# A nanobody against a bacterial BON domain

The target is a bacterial BON domain-containing protein, and the binder is a 121-residue nanobody. Residues are numbered sequentially along each chain, not by an antibody scheme.

Target sequence: MDQKENQTDLKITQQIRQSVMADGSLSFTAKNVKIITAGGKVTLRGPVKTDAERSAIEAAARKVAGVSQVDNQIEVKK

Starting nanobody: QVQLVESGGGLVQAGGSLRLSCAASGYTSNIVRMGWFRQAPGKEREGVAAMFIAEGSTLYADSVKGRFTISRDKGKNTVYLQMDSLKPEDTATYYCAAETEGADIDEYEHWGQGTQVTVSS

Predicted structure:
């Protein structure tokens, strides 16, 4: 795997993070979510407080250019 | 085994500044995320700031945005929290926390003993 793919994946992750951090409805816990991008596939992991937060993070990921697939592994912990 | 030691807390007047340090030692090559949390007496611990090491992103609680800055000294495995424009509401015990690479748990595993920050009016 060459360096171009790694730079593109890192930019996608950073853009998703920026979008999530800009969402004032998300808790610190939700903004702390793990975001892993490989070849345009985004994996989301970690706890959030509500189903609404889980869904909002997935929606933010899907809006970023270059995202082909989202694997939402986020768990809701009250 | 990772050990985290906070320092830099103290008493400061409102509007003042403090710089907290968190020195990581032991098995530190696997640290993937570091953060600062705080807990005031009678309240639940809350997140203050986080740094995602490989990603390079930083995150702040809304209550501290624009006033606090998390940074890292790569050569010393040390993370800092610069706290400016301090308010009495910032009074708390501040904890450094780290997550190591270990896929099964997406939580901060390692915690320091805490350093007290007291902001007087």

In CDR2, Phe52, Glu55 and Leu59 lie against the target's helices, with Glu55 forming a salt bridge to target Arg17. Binder Arg33 and Tyr108 hydrogen-bond to target Asn32. In CDR3, Glu99, Asp106 and Glu107 pair with the target's basic Lys34, Arg45 and Lys77.

Every structure and binding effect here comes from computation, not measurement. Each mutant is compared with the parent sequence, the best design up to that point.

## CDR2 and the charged contacts

A54G is predicted to be harmless. Binder Ala54 only grazes target Leu10, and glycine brushes Leu10 and Asp2, so the methyl group seems to contribute little. The swap is not kept.

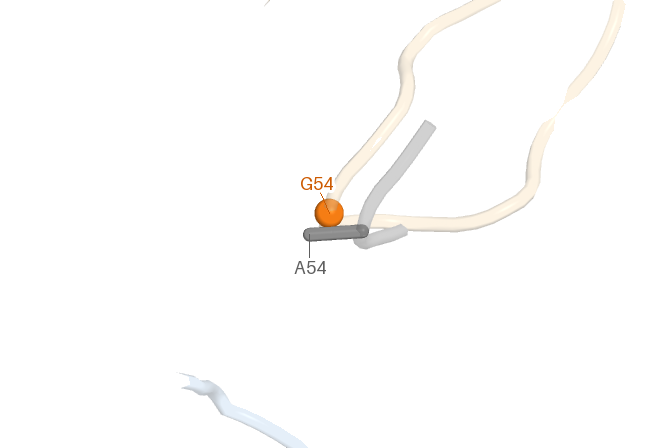
A54G, with no target residue near enough to draw; close-ups show old side chains in gray, new ones in orange and target residues in blue. In every panel, a dashed line is a polar contact in that particular model; only those that persist from model to model count as bonds in the text.

With F52I/S57R/D104S, computed binding falls sharply and no reliable complex emerges. Binder Ser57 and Asp104 make only slight contact, but Phe52 rests against target Arg17 and Asn32. Losing that ring, or placing a positive charge near Arg17, could be responsible.

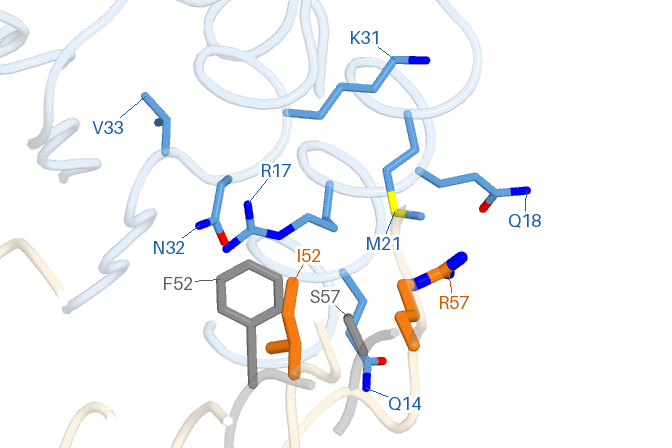
F52I and S57R with target Gln14, Arg17, Met21 and Asn32.

R33S/E55T/D106Q is predicted to be very harmful, leaving the binder's placement uncertain. It removes the side chains that hydrogen-bond to target Asn32 and form salt bridges with Arg17, Lys34 and Arg45. Their separate costs are unknown.

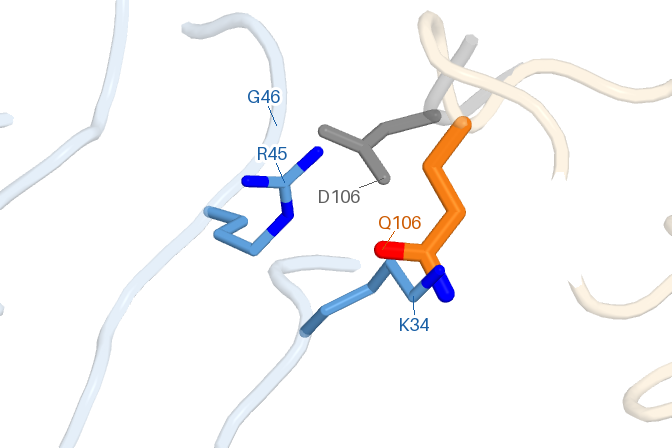
D106Q, laid onto the parent's pose, with target Lys34, Arg45 and Gly46.

Computed binding goes down for L59W/D106Q/Y108S, which docks differently. Binder Leu59 touches target Met21, Phe28, Lys31 and Asn32, whereas the bulkier tryptophan reaches only Met21. The new Gln106 and Ser108 find no lasting partners.

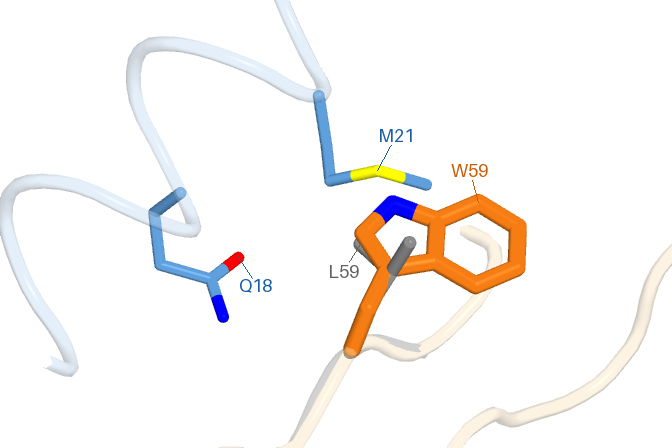
L59W with target Gln18 and Met21, the old binder laid onto the new pose.

## Around target Asn32

V32A/M34V/I105S is predicted to be helpful. None of the three original residues holds a stable contact. Afterwards, binder Ala32 skims target Asp2, Ser105 skims target Lys34, and Val34 still touches nothing, which hardly explains the gain. This mutant becomes the parent sequence.

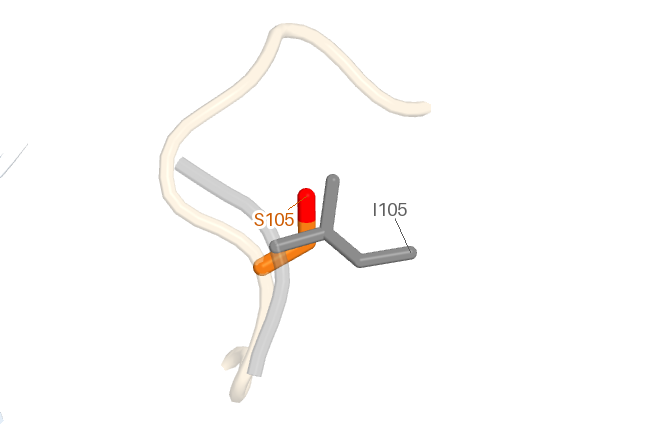
I105S, with no target residue near enough to draw.

L59F sends computed binding steeply down. The ring retains target Met21, Phe28 and Lys31 but loses Asn32, and binder Glu55 no longer nestles against target Arg17. Both side chains are hydrophobic, so size or shape probably matters here.

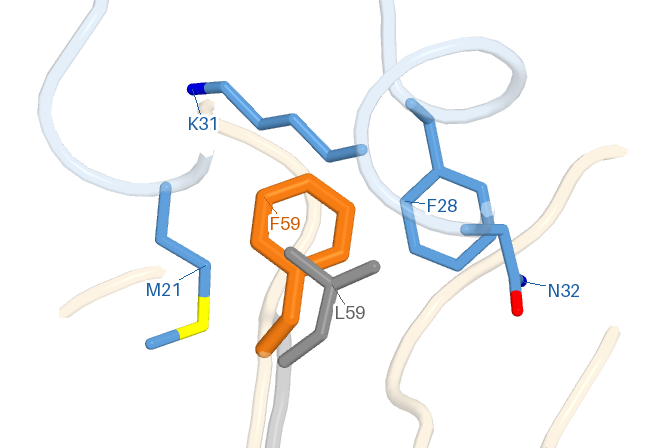
L59F with target Met21, Phe28, Lys31 and Asn32.

F52Y is predicted to be strongly harmful. Tyrosine preserves the contacts with target Arg17 and Asn32 and even adds a hydrogen bond to Asn32. The contacts do not account for the drop, though burying a hydroxyl may cost more than the bond returns.

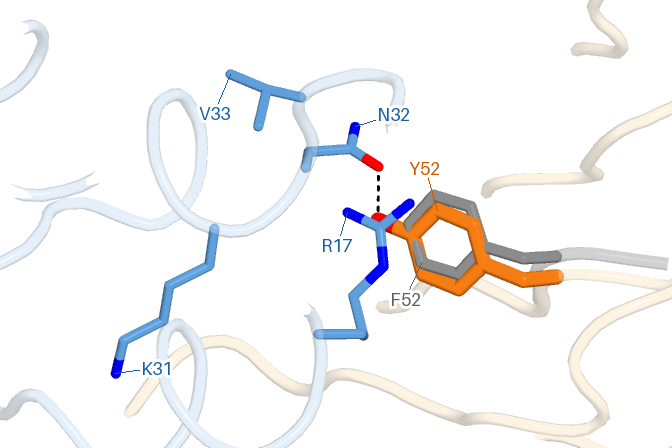
F52Y with target Arg17, Lys31, Asn32 and Val33.

R33K/G102Y/Y108R leaves computed binding about level and is not adopted. Binder Lys33 reproduces arginine's hydrogen bonds to target Asn32, while Tyr102 and Arg108 make no persistent contact. Tyr108's bond to Asn32 disappears, as do the salt bridges from Glu99 and Asp106 to target Lys34, so these look dispensable in this combination.

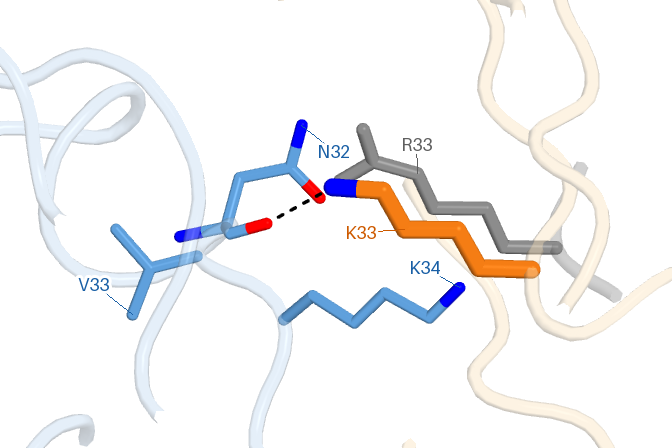
R33K with target Asn32, Val33 and Lys34.

The prediction for A50S/G102F is harmful. Binder Ser50 gains a hydrogen bond to target Asn32, but Arg33 and Tyr108 each lose one to that residue, suggesting competition for it. Phe102 gives up glycine's faint contact with the target's N-terminus.

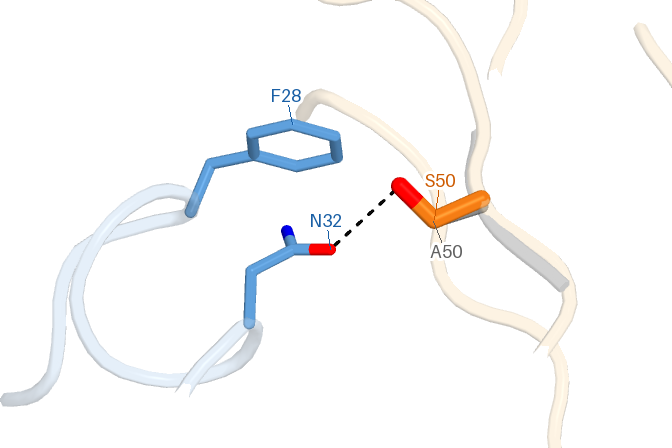
A50S with target Phe28 and Asn32.

## The helical face

Computed binding drops heavily with A54S/E55G/L59K, and no convincing binding mode remains. Binder position 54 is peripheral, but glycine at 55 removes the salt bridge to target Arg17. Lysine at 59 would put a positive charge beside target Phe28 and Lys31. Either could contribute.

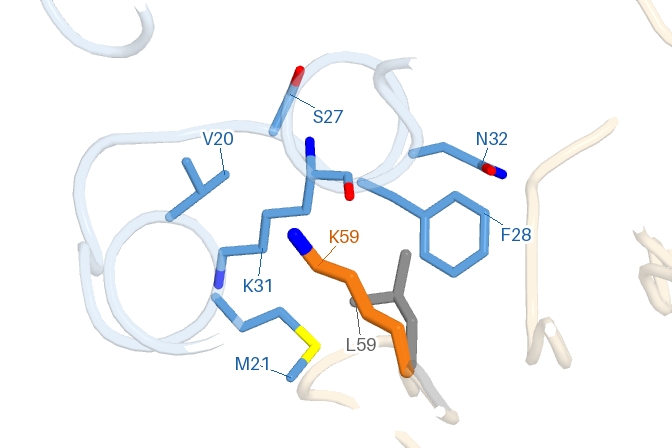
L59K, laid onto the parent's pose, with target Met21, Phe28, Lys31 and Asn32.

A32N/F52T/E101Y is predicted to do considerable harm, and the pose shifts. Binder Thr52 keeps target Arg17 but loses target Asn32, while Tyr101 trades glutamate's contact with target Asp2 for Gln3 and Lys4. Binder Glu55 loosens its hold on the helix, and Arg33 approaches the like-charged target Arg17.

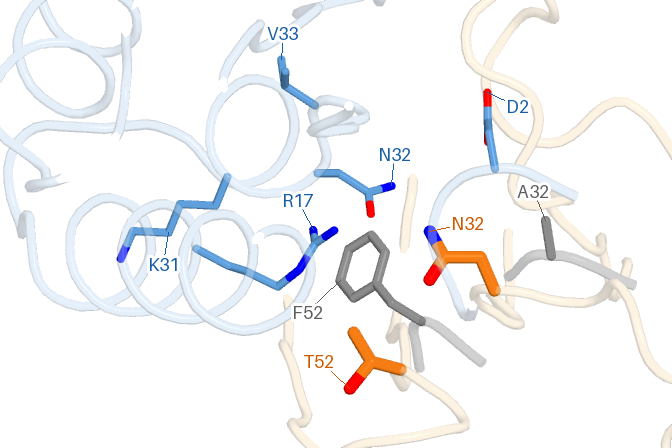
F52T and A32N with target Asp2, Arg17, Lys31 and Asn32.

For S57L/A103S, computed binding goes up. Where binder Ser57 just reaches target Arg17, leucine lies against Arg17 and Gln18, plausibly covering their nonpolar stems. Binder Ser103 adds a backbone hydrogen bond to target Lys34, although Asp106 loses its salt bridge there and Leu59 leaves target Met21. Either swap may supply the gain, and both enter the parent sequence.

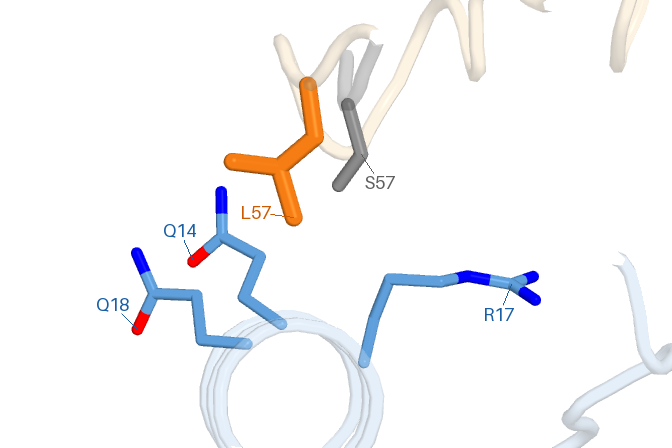
S57L with target Gln14, Arg17 and Gln18.

L59E is predicted to be highly harmful despite a new salt bridge to target Lys31. A carboxylate beside target Met21 and Phe28 is probably costly to shield from water. Binder Glu55, Asp106 and Tyr108 also lose close contact with target Arg17, Arg45 and Asn32, respectively.

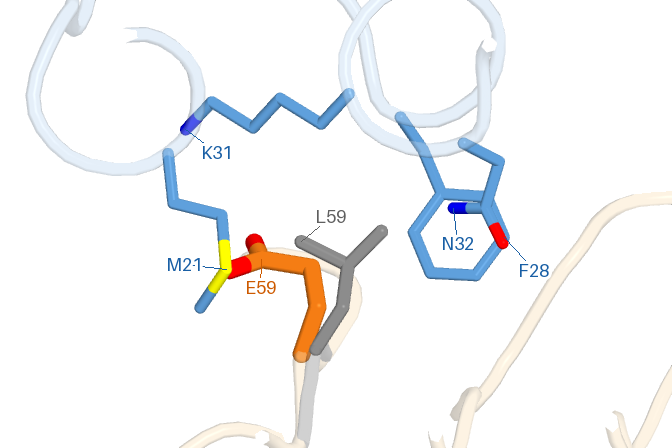
L59E with target Met21, Phe28, Lys31 and Asn32.

## The flanks at target Gln14 and Pro47

E55Q/S103D/E107D lowers computed binding greatly. Binder Gln55 stays against target Thr13 and Gln14 but loses Arg17, salt bridge included. Asp103 retains the backbone bond to target Lys34, and the shorter Asp107 exchanges target Lys77 for Pro47. The missing charge at 55 is a plausible cause, but is not isolated.

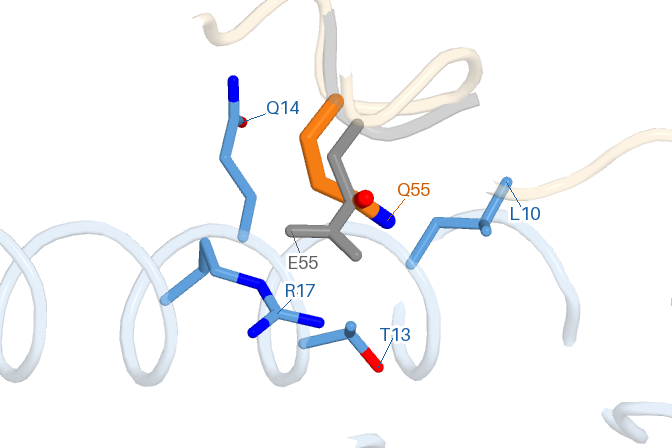
E55Q with target Leu10, Thr13, Gln14 and Arg17.

A54G, made in the current parent sequence, is predicted to be neutral. Alanine and glycine both sit at the fringe of target Leu10 and Gln14, and alanine stays.

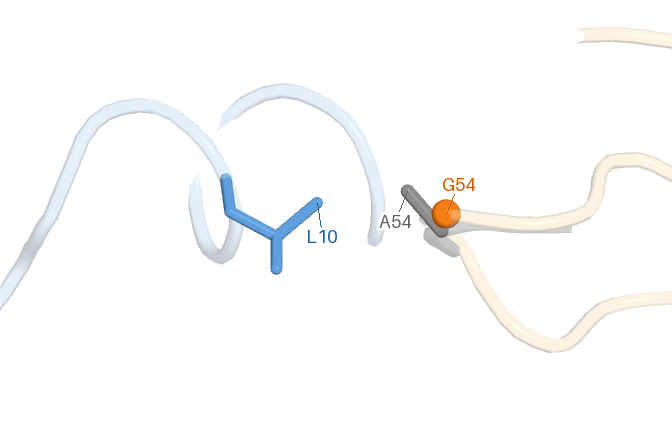
A54G with target Leu10.

With E107F, computed binding rises. The binder gives up its salt bridge to target Lys77 and lays a ring against target Asn32 and Pro47, while framework Phe37 meets target Phe28. This added packing apparently outweighs the lost charge pair and small losses at binder Arg33, Leu59 and Glu99. The swap is kept.

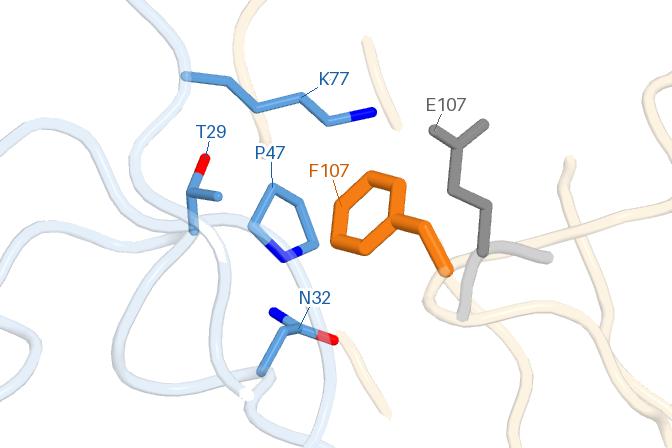
E107F with target Thr29, Asn32, Pro47 and Lys77.

## The resulting interface

The best design carries V32A/M34V/S57L/A103S/I105S/E107F. Its modelled interface is confident, and its predicted binding is far better than the starting nanobody's.

Final sequence: QVQLVESGGGLVQAGGSLRLSCAASGYTSNIARVGWFRQAPGKEREGVAAMFIAEGLTLYADSVKGRFTISRDKGKNTVYLQMDSLKPEDTATYYCAAETEGSDSDFYEHWGQGTQVTVSS

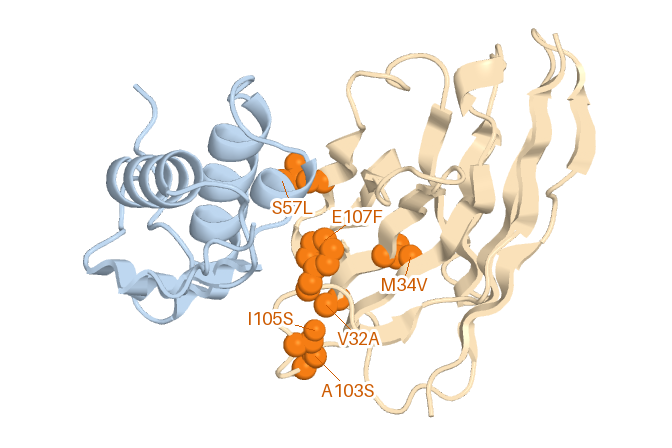
The final complex, with the target pale blue, the binder pale orange and side chains that differ from the start as orange spheres.

## What this target wants

On the helical face, the predictions favor phenylalanine at binder position 52, against target Arg17 and Asn32, and leucine at 59, against target Phe28 and Lys31. They also favor an acid at 55 and leucine at 57 beside target Arg17, though that evidence comes from combined swaps.

Near target Asn32, they favor an aromatic ring at binder 107, reaching target Pro47, and a long basic donor at 33. Along the strands, the favored design uses serines at 103 and 105 for backbone bonds to target Lys34, with Glu99 and Asp106 pairing with target Lys34 and Arg45. Binder position 54 accepts alanine or glycine.

The predictions argue against a hydroxyl on the ring at binder 52, against bulk or charge at 59, and possibly against another donor crowding target Asn32. An extra hydrogen bond or salt bridge does not by itself improve computed binding, especially where it replaces a well-fitted nonpolar contact.